# Design review: a nanobody against a Campylobacter periplasmic protein

The starting design is a 125-residue nanobody that lays all three CDR loops against the helices of a periplasmic protein from Campylobacter.

Target sequence: MRKILIFCALGALALGAQNACEEYVKQSKIYLNELYETKSKQLKDDPQAFRLFELKFSELQKAQEGQAALIIQSGDEKFCERESAKIKSMLDEMRAEKAQK

Starting nanobody: QVQLVESGGGLVQAGGSLRLSCAASGFTFWFYTMAWFRRAPGKEREFVAAIIGYDGSTYYADSVKGRFTISRDHAKNTVSLQMNSLRPEDTAVYYCAARDFLVGDERRASSYKYWGQGTRVTVSA

Every structure and every verdict on binding here comes from computation, not measurement. Numbering is sequential along each chain, with no antibody scheme, and residues belong to the nanobody unless marked as the target's.

In CDR1, F31 sits among target S28, Y31, L32, L60, I87 and M90, and W30 covers target A63, Q64 and Q67. F27, T28 and Y32 gather around target M90, and T28 also hydrogen-bonds to target E83. Y54 in CDR2 hydrogen-bonds to target E59. In CDR3, L102 rests against target L35, F53, K56, F57 and L60, F101 leans on target K56, and D100 forms a salt bridge with target K39. Framework residues A75 and N77 hydrogen-bond to target R82 and K86, respectively.

## 1. V103Q

V103Q likely leaves complex formation unaffected. This CDR3 valine has no stable contact, and glutamine only grazes target K39. A backbone hydrogen bond appears between G104 and target K56 without evident benefit, so the starting design remains the baseline.

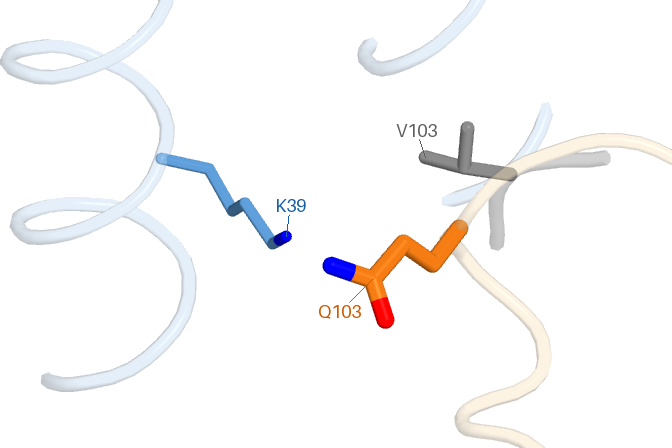
V103Q beside target K39, with the old side chain gray, the new one orange and target residues blue. In every panel, a dashed line is a polar contact in that particular model; the description keeps to bonds found in a majority of the models.

## 2. W30H

The predicted interaction between the target and the W30H variant suffers. The variant cannot be placed reliably, so its contacts are unknown, but the small, polar imidazole may be a poor cover for target A63, Q64 and Q67. The substitution is dropped.

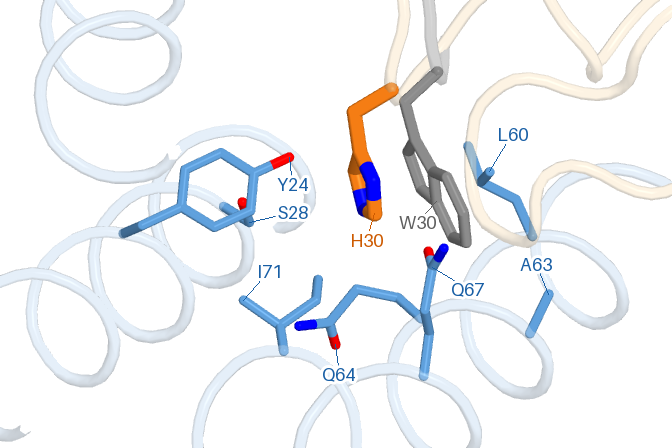
W30H with target A63, Q64, Q67 and their neighbors.

## 3. T28V/F31M/D100N

T28V/F31M/D100N seems to hurt predicted binding and is set aside. It removes the hydroxyl that bonds to target E83, the ring beside target Y31 and L32, and the charge that pairs with target K39. Any of these could matter, and there is no dependable model of the complex to distinguish them.

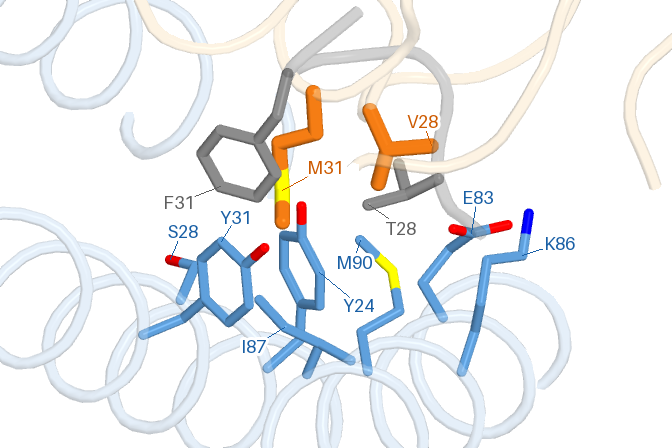
F31M and T28V near target Y31, E83, I87 and M90.

## 4. T28P/W30F/F101P

T28P/W30F/F101P probably impairs binding, as modelled, and the baseline stands. How this variant sits is uncertain. Prolines could distort CDR1 and CDR3, and T28P gives up the hydroxyl facing target E83, but no single substitution can be blamed.

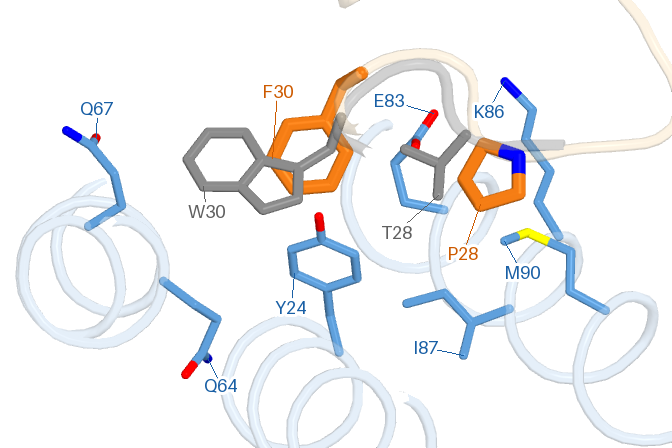
T28P and W30F, laid onto the earlier design's pose, near target Q64, Q67, E83 and K86.

## 5. W30F

In silico, W30F should raise affinity for the target. Phenylalanine covers target A63, Q64 and Q67 just as tryptophan does, so the contacts alone do not explain the gain. A compact, nonpolar ring may fit better than either bulky indole or polar imidazole. W30F joins the baseline.

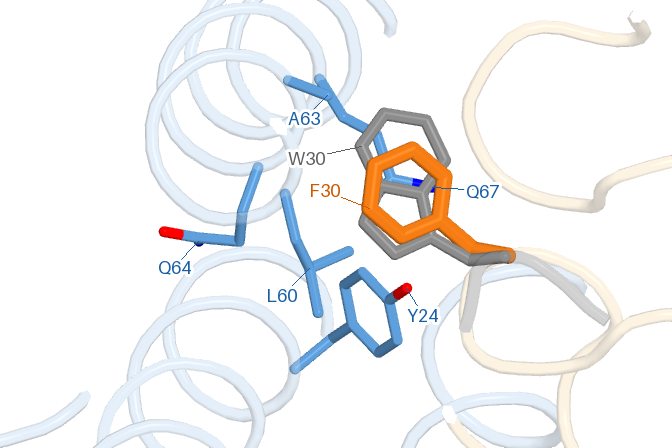
W30F against target A63, Q64 and Q67.

## 6. V103Q

V103Q, now alongside F30, likely has no effect on complex formation. Glutamine again just brushes target K39, apparently too lightly to improve on an unengaged valine, and is not kept.

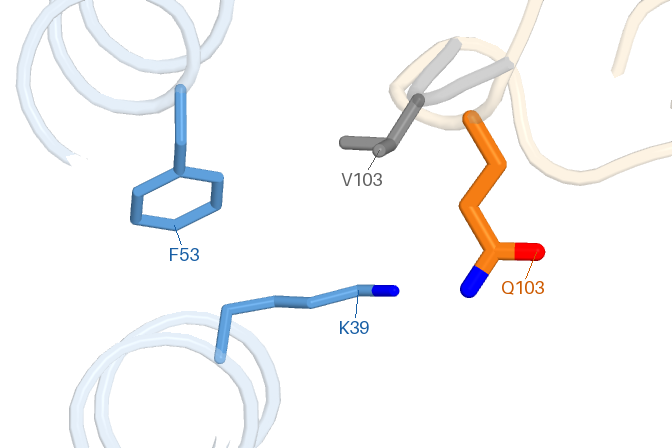
V103Q near target K39 and F53.

## 7. Y32V

The modelled interaction between the target and the Y32V variant is essentially unaffected. Valine scarcely reaches target M90, on which the tyrosine rests. T28 and F31 also lose that methionine, while F31 gains target Q64. A large ring at position 32 therefore looks dispensable, though the baseline does not change.

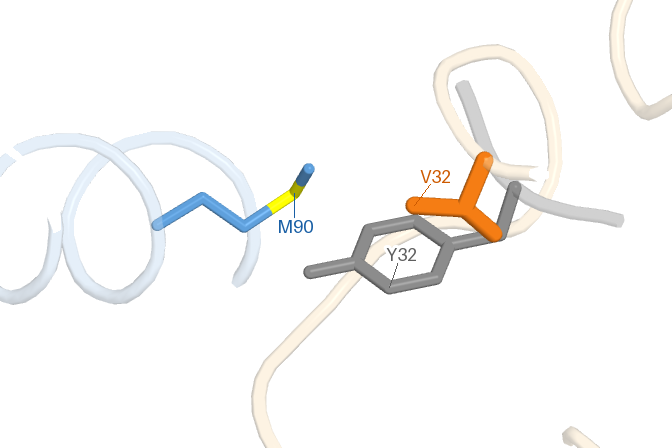
Y32V beside target M90.

## 8. F31M/F101W/Y114D

F31M/F101W/Y114D seems to hurt predicted binding severely and is discarded. No trustworthy pose emerges. Aspartate replaces a CDR3 tyrosine that hydrogen-bonds to target E93 and could repel that glutamate, while tryptophan could crowd the space by target K56 and L60. Neither effect is separated from that of F31M.

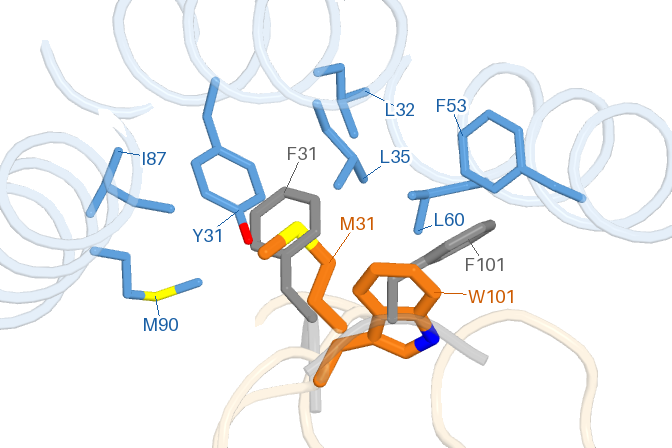
F31M and F101W among target Y31, L32, L35, F53 and L60.

## 9. Y32F/D55N/G104V

Y32F/D55N/G104V is predicted to improve binding. F32 retains the contact with target M90. N55 and V104 replace unengaged residues and lightly touch target E59 and L52, respectively. Removing a negative charge near a glutamate could help, as could adding nonpolar surface near a leucine, but the credit cannot be divided. All three substitutions enter the baseline.

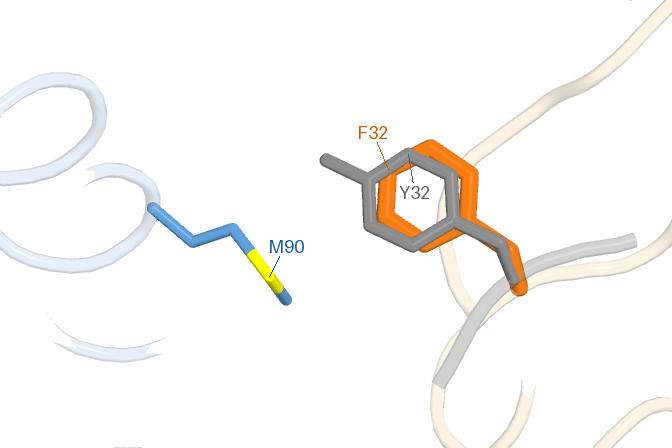
Y32F beside target M90.

## 10. F101A

In silico, F101A should raise affinity greatly. In the baseline, F101 has come to occupy target L35, F53, K56, F57 and L60, the patch that L102 holds in the starting design. Alanine only skims target K56, while L102 regains target L35 and F57, and D100 also reaches target L35.

The ring may have been competing with its neighbor, so that trimming it lets CDR3 settle. F101A is carried forward, despite the loss of the hydrogen bond from N77 to target K86.

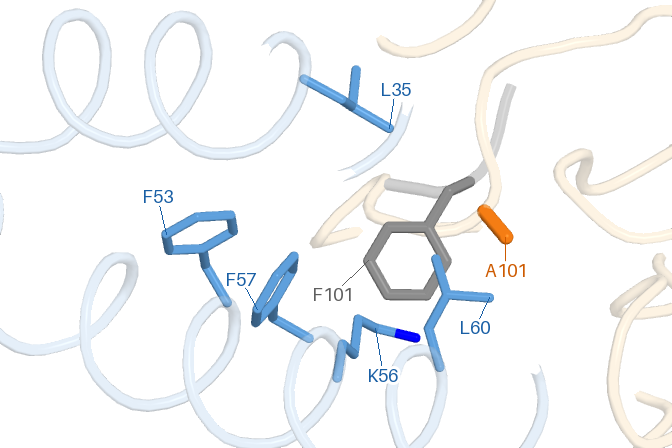
F101A with target L35, F53, K56, F57 and L60.

## 11. L102E

L102E likely disfavors complex formation by a wide margin. Glutamate stays against target L35 and F53 but loses the leucine's contacts with target K56, F57 and L60. It forms a salt bridge with target K39 while D100 loses its own. The variant thus appears to put a charge on a largely hydrophobic patch for no net ion pair, and leucine stays.

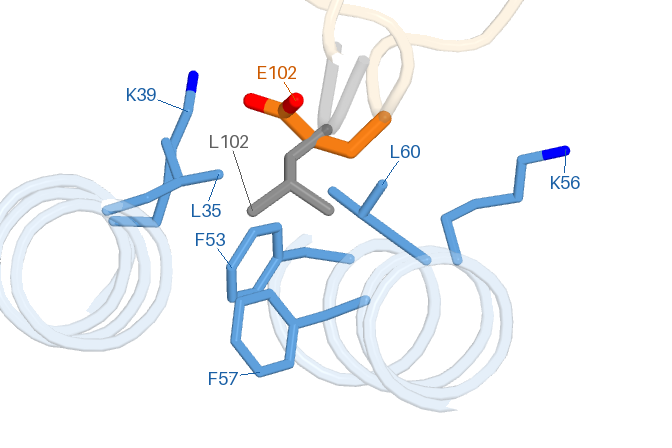
L102E with target L35, K39, F53, K56, F57 and L60.

## 12. T28V/L102A/V103L

The computed interaction between the target and the T28V/L102A/V103L variant is about the same, leaving the baseline in place. V28 trades the hydrogen bond to target E83 for contact with target K86 and I87. A102 retains only target F53 and K56, and L103 grazes target K39 and K56. Gains in CDR1 may offset losses in CDR3, so this does not show that L102A is harmless alone.

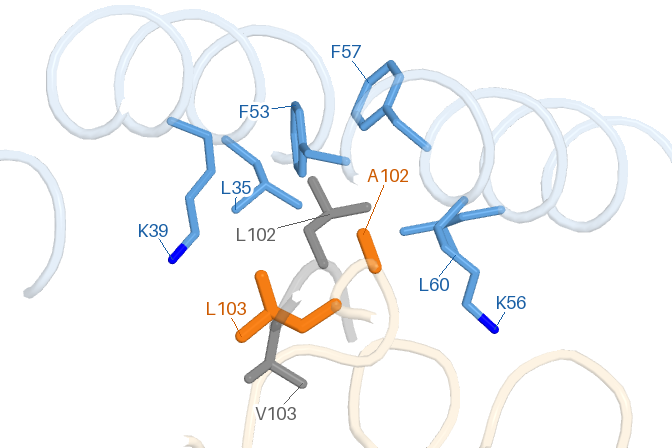
L102A and V103L near target L35, K39, F53 and K56.

## 13. Y114T

Y114T seems to weaken predicted binding and is not adopted. Tyrosine lies against target E93 and hydrogen-bonds to it, whereas threonine makes no lasting contact, presumably because its hydroxyl falls short. L102 also loses target K39, and V104 loses target F53.

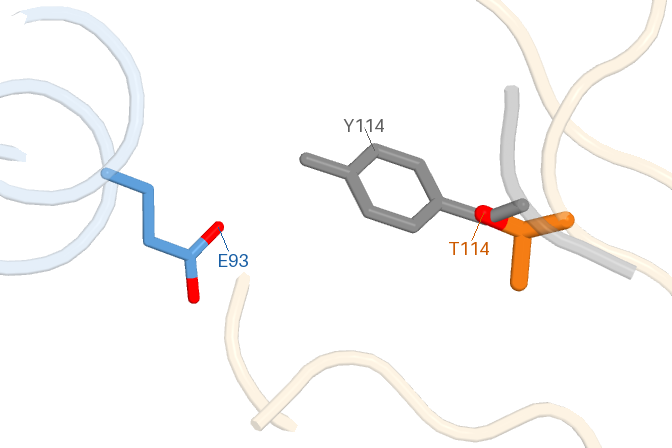
Y114T beside target E93.

## 14. F30W

F30W probably impairs binding badly, according to the prediction. Tryptophan keeps target A63, Q64 and Q67 and even adds a hydrogen bond to target Q64, while V104 loses target F53. These changes hardly explain so large a drop, but the direction agrees with variant 5. F30 stays.

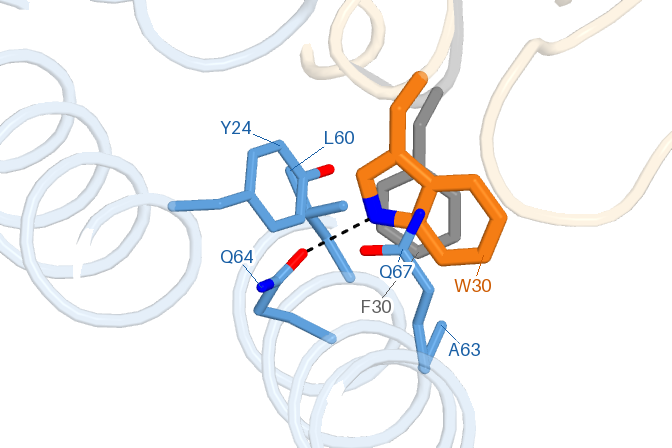
F30W against target A63, Q64 and Q67.

## 15. F30W/F31M/S57G

In silico, F30W/F31M/S57G should lower affinity, and it is not kept. W30 adds target L60 and a hydrogen bond to target Y24, while M31 lacks the phenylalanine's contacts with target L60 and Q64. Position 57 in CDR2 stays unengaged, and K113 gains a salt bridge with target E93. Variant 14 makes tryptophan the leading suspect.

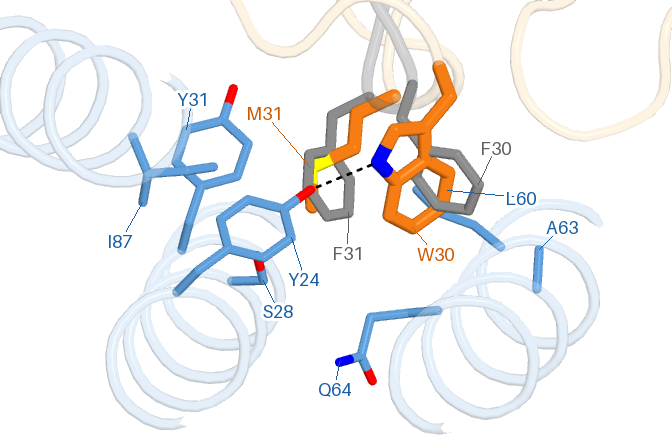
F31M and F30W near target Y24, Y31, L60 and Q64.

## 16. V103L

V103L likely disfavors complex formation, so valine is retained. Valine just reaches target K56, and leucine adds only a faint touch on target K39. The cost may be indirect: D100 loses target L35 and F31 exchanges target Q64 for target M90, although R99 also moves away from the like charge of target K39.

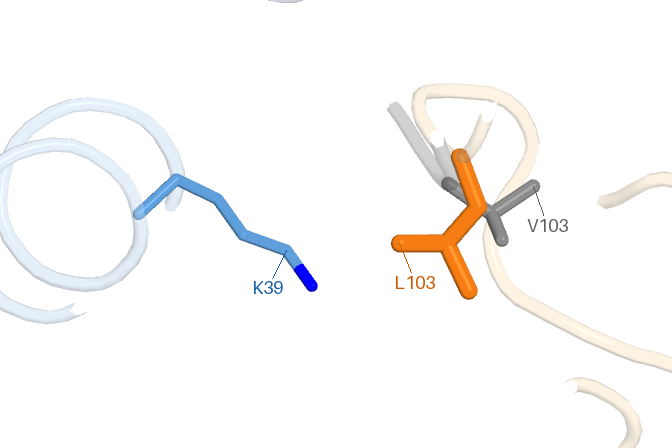
V103L beside target K39.

## 17. F31M

The predicted interaction between the target and the F31M variant is largely unaffected. Methionine holds target S28, Y31, L32 and I87, giving up target L60 and Q64 but gaining target M90. A flexible hydrophobic chain apparently serves about as well as the ring, and the baseline is unchanged.

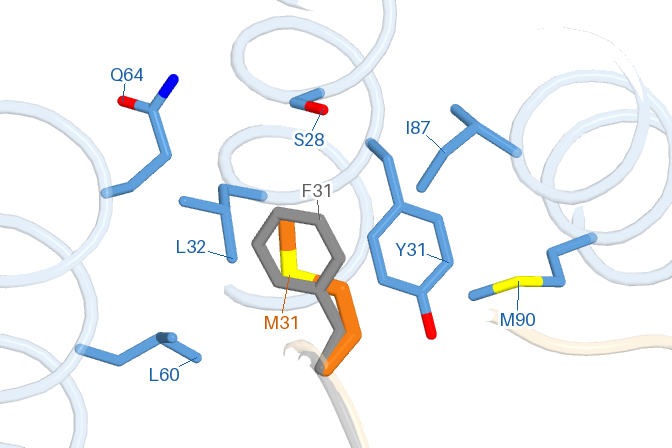
F31M among target S28, Y31, L32, L60, Q64, I87 and M90.

## The resulting design and what the target wants

The best design is W30F/Y32F/D55N/F101A/G104V. It has a confidently modelled interface and is predicted to bind far better than the start.

Final nanobody: QVQLVESGGGLVQAGGSLRLSCAASGFTFFFFTMAWFRRAPGKEREFVAAIIGYNGSTYYADSVKGRFTISRDHAKNTVSLQMNSLRPEDTAVYYCAARDALVVDERRASSYKYWGQGTRVTVSA

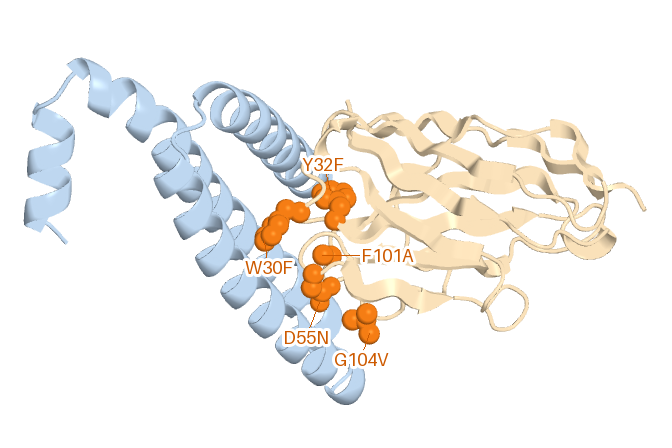
The final complex, with the target pale blue, the nanobody pale orange and side chains that differ from the start as orange spheres.

The predictions favor well-fitted hydrophobic side chains in CDR1 and CDR3. In CDR1, that means phenylalanine at position 30, over target A63, Q64 and Q67, and phenylalanine or methionine at 31, against target Y31, L32 and I87. Position 32 is more forgiving. In CDR3, they favor a small residue at 101 beside a leucine at 102 that covers target L35, F53, F57 and L60.

Among polar contacts, the best supported is a tyrosine at 114 reaching target E93. The final model also pairs T28 with target E83, Y54 with target E59, D100 with target K39, E106 with target K56 and K113 with target E97, though none of these positions is varied alone. F32, N55 and V104 are favored as a group.

The predictions argue against tryptophan or histidine at 30, a bulky ring at 101, glutamate at 102, leucine alone at 103 and a short side chain at 114. On this surface, they favor preserving the hydrophobic fit over adding a hydrogen bond or salt bridge at its expense.